A serine just past a pair of glycines, near the start of a helix, marks the binding site on this target, a putative PIN-family toxin component of a toxin-antitoxin system from Candidatus Uhrbacteria. The binder was a 66-residue miniprotein. All structures and binding effects described here were computed, and none was measured.

Target sequence: MAQPPRVILDTSVIIAGLISPHGGSAKVIQACCRGTLLCAVSDSTGDEISRNIDKVGGGVLPGYRALLSSGLGVVNPTSSAVDSFTSFTDPDDAHLLAACDEWEADYLVSLNRKHLLGNERAQSSVRARIITPKKLIEGLGL

Starting binder sequence: MSLSSIRVKITLSSGRIIFLGVEDGEIRFFDENGNLIELSKEEAKSMSPLAKELIEILEEDLEYRD

Computed backbone of the complex, before any changes:
């Protein structure tokens, strides 16, 4: 049997999927939970959610922890690995590129149009395709 | 696993507390009792940059339709 595609989810996708259960992010997350995709996040994702809990509400962090219990992997790139990617994207997003590299992701799924989607430097730095939930769903027939 | 909808608490600069969610494929705002509310243009503009970014993320994600 072929291995499932390896997918890194960024924080925007996690948050959107938890708030909007019928959107593209939620559909990708459900595919992760079913094992149709092999999914992980950067270890920085939990800190991003915790740091902003008052701004995003009380249900996001518990929802994220439930996803981790459902088999969502966690990638913890070294600080030197993260530093090697800071010239390719916003420094606050370099950990995602490092996670994709270390974990050999096929896709980085994001809603971040400012720093990741359409960023040719970021895309050139990793093998993973940086892609929206919608495009991933369409491309894989999810 | 089926995802359940979460509403996000937002405190406006006026101190008013509202809740952001998605209902029937659209972004909606609610009061503490879950009642649908409307924001004035002034209130919408007064949202923090983080709250505005969250709304933009949700708008992008909702362009997908099953």
């Amino acid at each position: 049997m072929a291995q499932p595609p390896r997918v890194i989810l960024d924080t925007s996708v996690i948050i959107a999927g938890l708030i909007s259960p019928h959107g593209g992010s939620a559909k990708v997350i459900q595919a992760c939970c079913r094992g149709t995709l092999l999914c992980a996040v950067s270890d920085s994702t939990g800190d991003e959610i915790s740091r902003n809990i008052d701004k995003v509400g009380g249900g996001v962090l518990p929802g994220y922890r439930a996803l981790l219990s459902s088999g969502l992997g966690v990638v913890n790139p070294t600080s030197s690995a993260v530093d090697s990617f800071t010239s390719f994207t916003d420094p606050d997003d370099a950990h995602l590129l490092a996670a994709c590299d270390e974990w050999e992701a096929d896709y980085l799924v994001s809603l971040n149009r400012k720093h990741l989607l359409g960023n040719e430097r970021a895309q050139s730095s990793v093998r993973a395709r940086i892609i929206t939930p919608k495009k991933l769903i369409e491309g894989l027939g999810l | 696993m089926s995802l359940s909808s979460i509403r996000v608490k937002i405190t406006l600069s006026s101190g008013r507390i509202i809740f952001l969610g998605v209902e029937d494929g659209e972004i909606r705002f609610f009061d503490e009792n879950g009642n649908l509310i409307e924001l004035s243009k002034e209130e919408a503009k007064s949202m923090s940059p983080l709250a505005k970014e969250l709304i933009e993320i949700l708008e992008e994600d909702l362009e997908y339709r099953d």

In the starting model, the binder's N-terminal loop and first two strands lay against the target's L18 to P21 stretch and nearby residues. Its second helix ran past target S12, A16, L111 and the serine, S25, and its tail reached target K27. Each mutant carried one substitution and was compared with the best design so far, initially the starting sequence.

D61→Q, in the binder's second helix, gave a large predicted loss. The aspartate had rested against target A16, G23, G24, S25 and L111, hydrogen bonding to both the side chain and the backbone of S25. The mutant could not be placed reliably on the target. A short carboxylate suits the exposed backbone NH groups at the start of a helix, and the longer, neutral glutamine probably could not reproduce that fit.

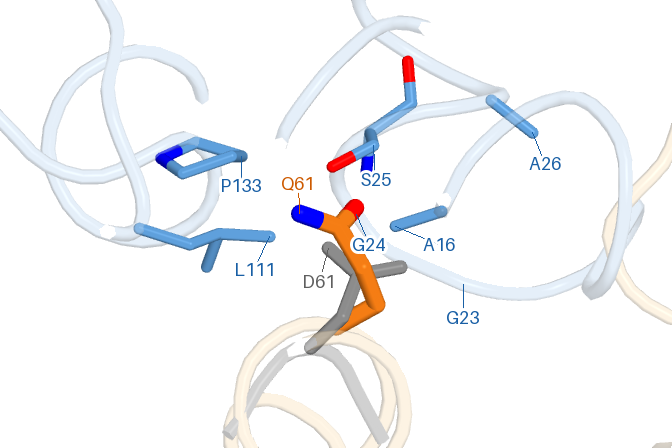
D61→Q laid onto the earlier design's pose near target A16, G24, S25 and L111, with the old side chain in gray, the new one in orange and target residues in blue. Each close-up shows one of several predicted models, with close polar atoms joined by dashes; the discussion ignores those that don't recur across predictions.

L3→I, in the binder's N-terminal loop, was predicted to bind more weakly. Leucine had packed against target A26 and I29, whereas isoleucine only grazed target L18 and P21. Binder S5 lost its hydrogen bond to the target I19 backbone and its contact with P21, and binder I6 lost its backbone hydrogen bond with target L18. Branching closer to the main chain apparently shifted the whole loop.

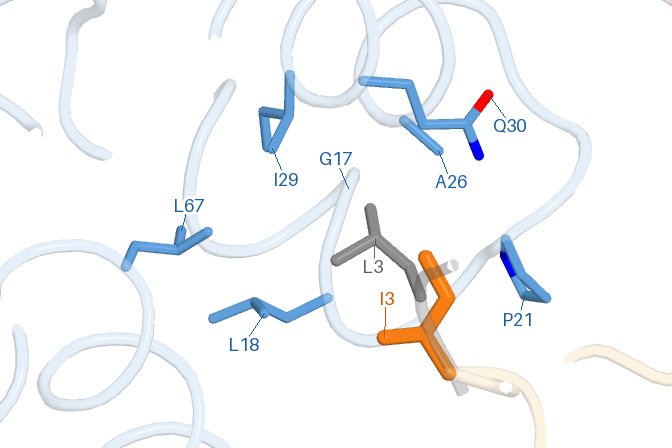
L3→I in the binder, shown with target L18, P21, A26 and I29.

D61→N was computed to be strongly unfavorable, and no dependable model of the complex emerged. Asparagine is nearly the same size as aspartate, but it is uncharged and replaces one acceptor oxygen with a donor NH2. This suggested that the pocket at target S25 depended on the carboxylate itself as well as on side-chain length.

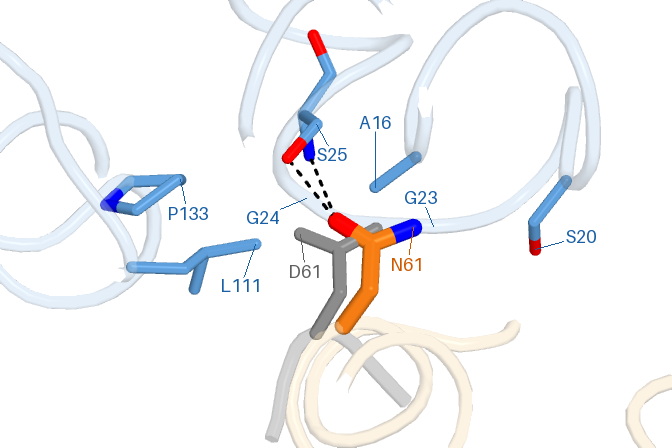
D61→N in the binder, shown with target A16, G23, G24, S25 and L111.

For V8→I, in the binder's first strand, the predicted effect was negative. Both side chains packed against target I19 and V56, so the added carbon found no new partner. Meanwhile binder S5 lost its contacts with target I19 and P21, and binder I6 lost its backbone bond to target L18. The extra bulk may have pushed the adjoining loop out of position.

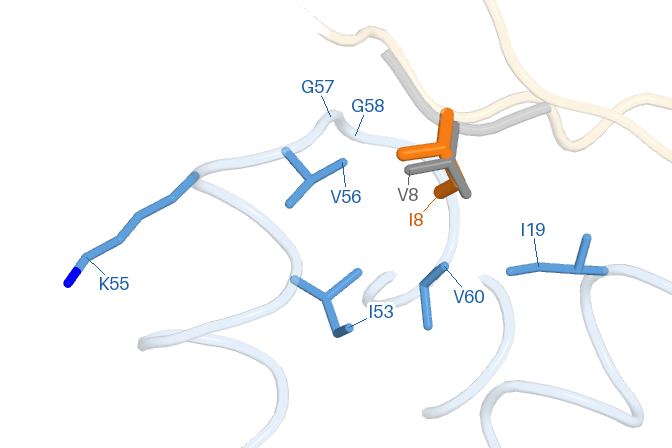
V8→I in the binder, shown with target I19, V56 and G57.

L58→F, in the binder's second helix, was predicted to destabilize the complex greatly. Leucine had sat against target A16 and I19, and with phenylalanine the binder's placement became uncertain. Both residues are hydrophobic, so the likely difficulty was fitting a broad, rigid ring against this face of the target helix.

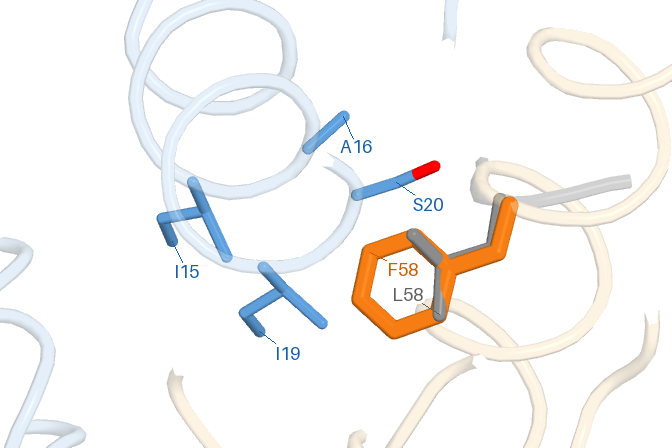
L58→F in the binder, shown with target I15, A16, I19 and S20.

D66→V, at the binder's C-terminus, produced a predicted loss. The aspartate had formed a salt bridge with target K27. Valine still touched the lysine but could not pair with its charge, and binder Y64 lost both its hydrogen bond and its packing with K27. The salt bridge may have held the lysine where the tyrosine could also reach it.

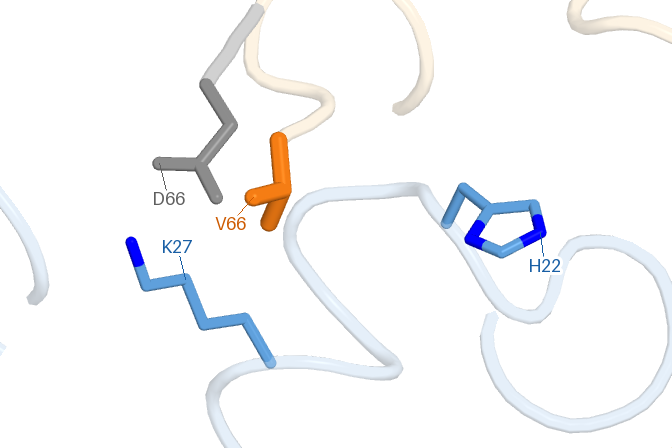
D66→V in the binder, shown with target H22 and K27.

The D61→A mutant was predicted to bind more weakly. Alanine made no hydrogen bonds to target S25 and only brushed A16 and L111. The binder's I57 lost contact with target L111, its L58 with A16, and its S5 no longer bonded to the I19 backbone. New contacts did not compensate: binder V8 with target G57, binder Y64 with target L111, and a salt bridge from binder E63 to target R113. The penalty was smaller than with glutamine or asparagine, perhaps because a vacancy was easier to tolerate than a mismatched group.

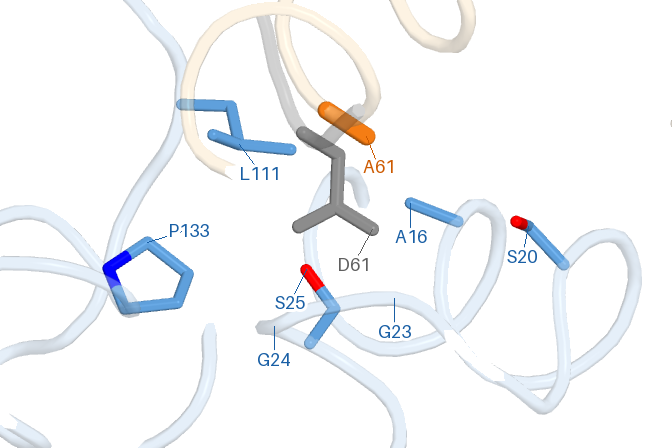
D61→A in the binder, shown with target A16, G24, S25 and L111.

G21→N, in the binder's second strand, was computed to be unfavorable. Glycine had lightly touched target I19, and asparagine made no persistent contact with the target. The hydrogen bonds from binder S5 and I6 to the backbone of target I19 and L18 both disappeared. Having no side chain here may have let the strands and loop settle close to the target.

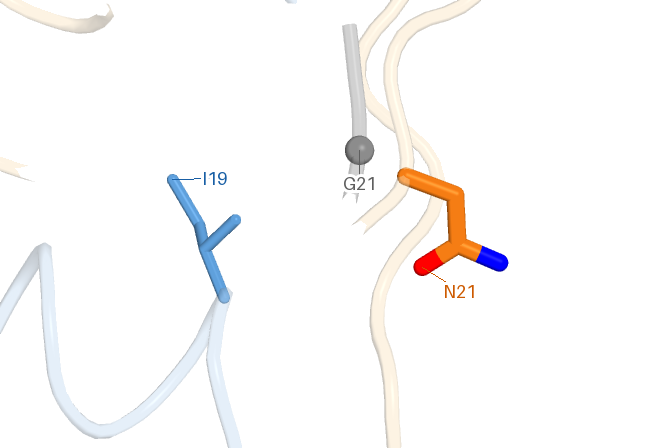
G21→N in the binder, shown with target I19.

S5→G, in the binder's N-terminal loop, brought a predicted gain. Serine had hydrogen bonded to the backbone of target I19 and leaned on P21, while glycine only skimmed target L18, I19 and P21. Farther away, binder L50 gained contact with target V56. The local contacts did not explain the result, although glycine's backbone freedom may have relieved strain in the loop. This mutant became the best design so far, and subsequent mutants carried G5.

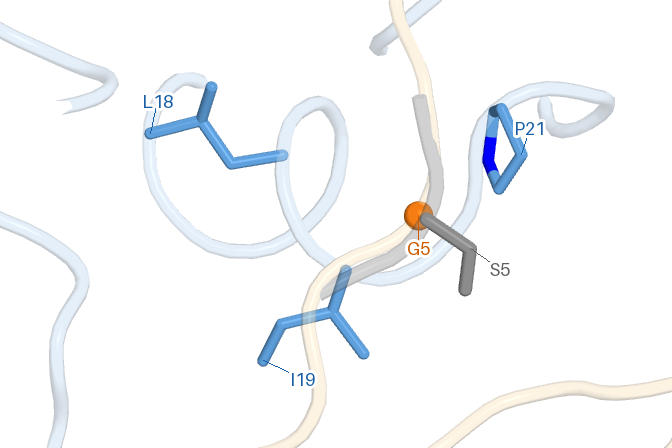
S5→G in the binder, shown with target L18, I19 and P21.

At the adjacent binder position, I6→A had a negative predicted effect. In the G5 design, isoleucine packed against target L18, I19, G59 and V60. Alanine kept the backbone hydrogen bond with L18 and still touched G59 and V60, but no longer packed against L18 or I19. A new backbone bond between binder D61 and target G24 was not enough to offset this, suggesting that the patch needed a larger hydrophobic side chain.

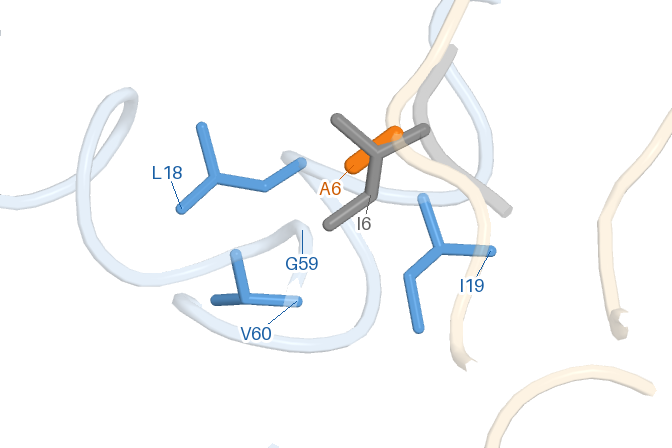
I6→A in the binder, shown with target L18, I19, G59 and V60.

K9→F, in the binder's first strand, led to a large predicted loss. The lysine's main chain had hydrogen bonded to that of target G57, and phenylalanine merely rested against this glycine. Binder L50 also lost target V56, while binder D61 gained a backbone bond with target G24. The ring may have disturbed the strand's approach to the target's glycine-rich loop, though these changes only partly accounted for so large an effect.

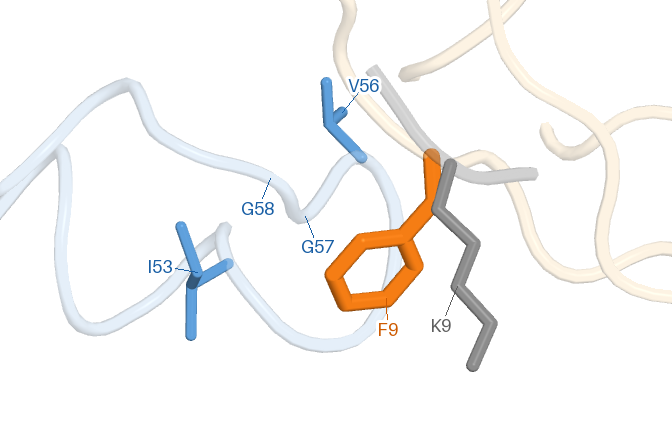
K9→F in the binder, shown with target I53, V56, G57 and G58.

With V22→L, in the binder's second strand, binding was predicted to be far weaker. Valine had packed against target S20, and the leucine mutant had no well-defined bound position. Leucine reaches farther and favors strands less than valine does, so it may have crowded the target or unsettled the binder's own sheet.

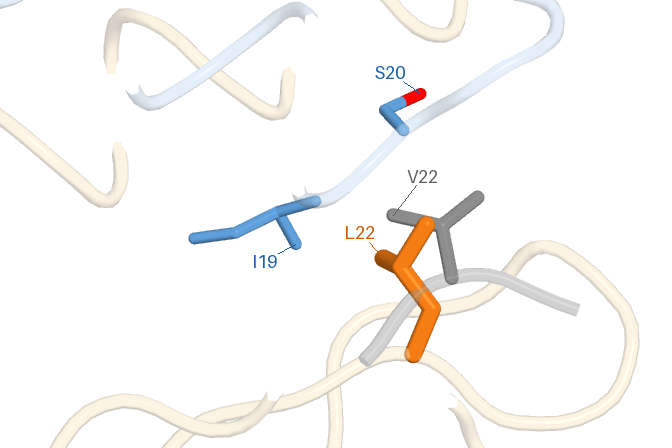
V22→L in the binder, shown with target I19 and S20.

I57→R, in the binder's second helix, was predicted to destabilize the complex. Arginine retained isoleucine's contacts with target S12 and L111 and also reached N112. Binder E53 gained a salt bridge with target K114, and binder V8 touched target I53. However, the binder's K9 lost its backbone bond with target G57, its L50 lost V56, and its E60 stopped packing against R113. A long, positive side chain near target R113 and K114 may have shifted the binder at the expense of those contacts.

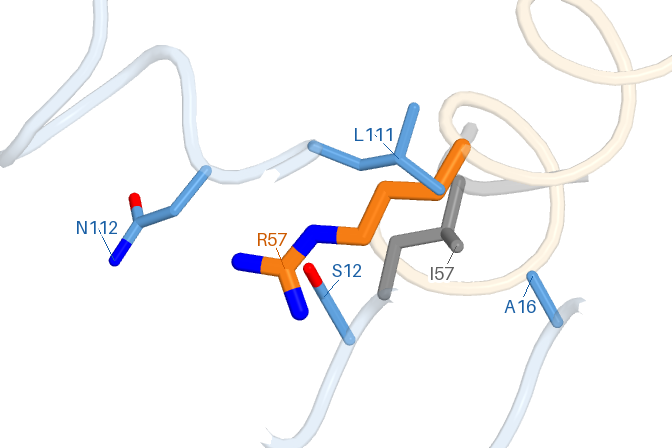
I57→R in the binder, shown with target S12, A16, L111 and N112.

E60→L, one turn along the same helix, was computed to be favorable. Glutamate had packed against target L111 and R113 and formed a salt bridge with the arginine. Leucine gave up the salt bridge but kept both packing contacts, and binder L3 gained contact with target P21. Covering L111 and the aliphatic part of R113 with a nonpolar group was probably worth more than an exposed ion pair. With both G5 and L60, this became the best design so far.

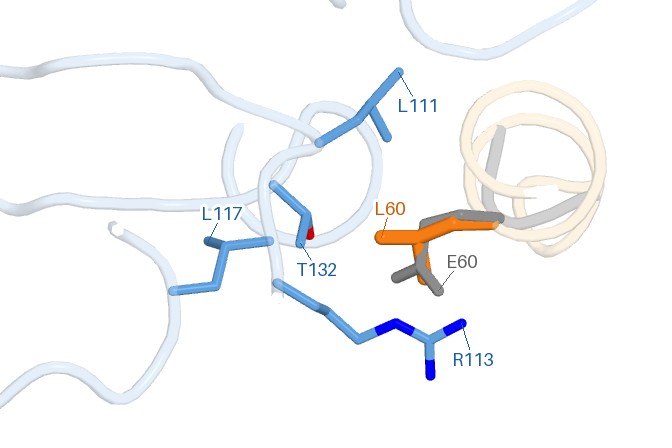
E60→L in the binder, shown with target L111, R113 and L117.

V22→I gave a predicted loss on this background. Isoleucine kept valine's contact with target S20 and added I19. Binder D61 picked up target G23, but binder L3 lost target P21. The penalty was milder than leucine's, possibly because isoleucine shares valine's branching. Both results were consistent with there being little room for an additional carbon.

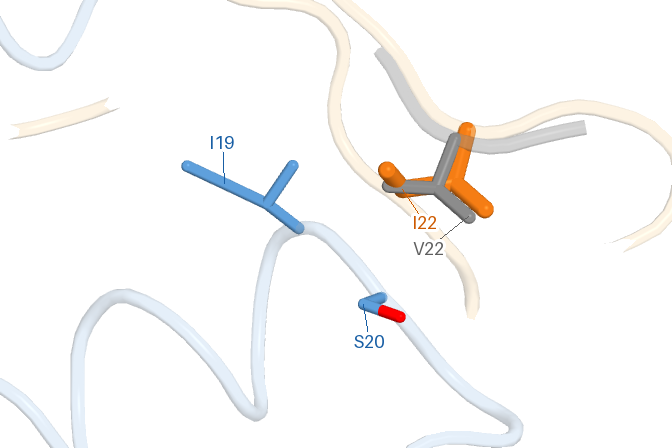
V22→I in the binder, shown with target I19 and S20.

For D61→M, the predicted effect was strongly negative. Aspartate had still made both hydrogen bonds to target S25 while packing against A16, G24 and L111, and the methionine mutant yielded no trustworthy complex. A long, nonpolar side chain presumably crowded the pocket and left its hydrogen-bond donors unpaired. As with both amides, it fared worse than simply trimming the side chain to alanine.

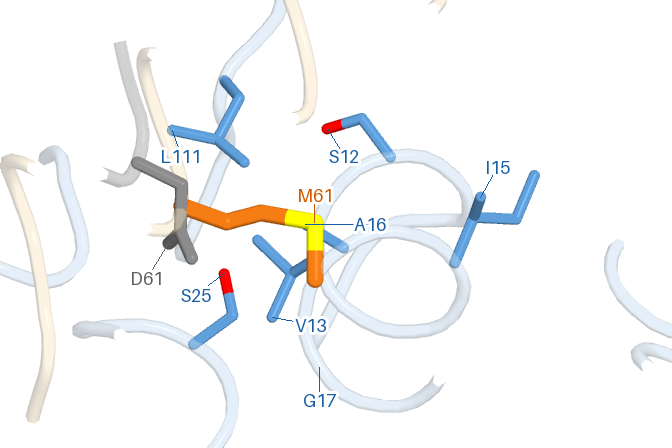
D61→M laid onto the earlier design's pose near target S12, A16, S25 and L111.

The best design overall carried S5→G and E60→L. It showed a large predicted gain over the starting binder, and its interface was modelled with confidence.

Final binder sequence: MSLSGIRVKITLSSGRIIFLGVEDGEIRFFDENGNLIELSKEEAKSMSPLAKELIEILELDLEYRD

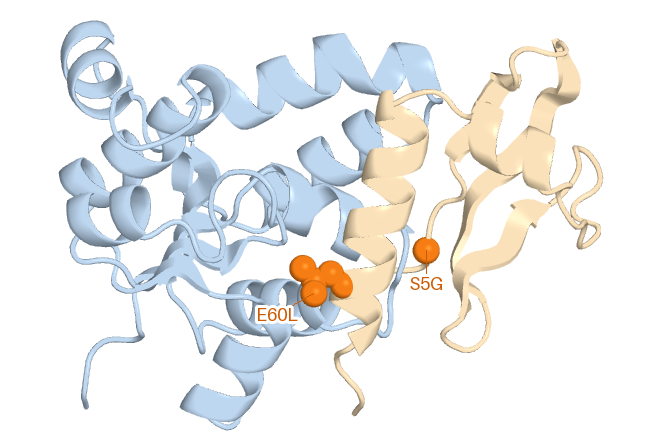
The whole final complex, with the target in pale blue, the binder in pale orange and the substituted positions G5 and L60 as orange spheres.

For this target, the predictions favored above all an aspartate at binder position 61, bonded to the side chain and backbone of target S25. Around it they favored aliphatic residues on the binder's helix: I57 against target S12 and L111, L58 against target A16 and I19, and leucine over glutamate at position 60, against target L111 and R113. Target K27 was better served by an acidic binder D66, with binder Y64 bonding alongside it.

Along the rest of the interface, the predictions favored closely fitted hydrophobic side chains: binder L3 on target A26 and I29, binder I6 on target L18 and I19, binder V8 on target I19 and V56, and binder V22 on target S20. They also favored glycine at binder positions 5 and 21, and keeping the backbone bonds from binder I6 to target L18 and from binder K9 to target G57. On the binder, they argued against every tested replacement of D61, phenylalanine at 9 or 58, arginine at 57, alanine at 6, isoleucine at 3, and even one extra carbon at 8 or 22.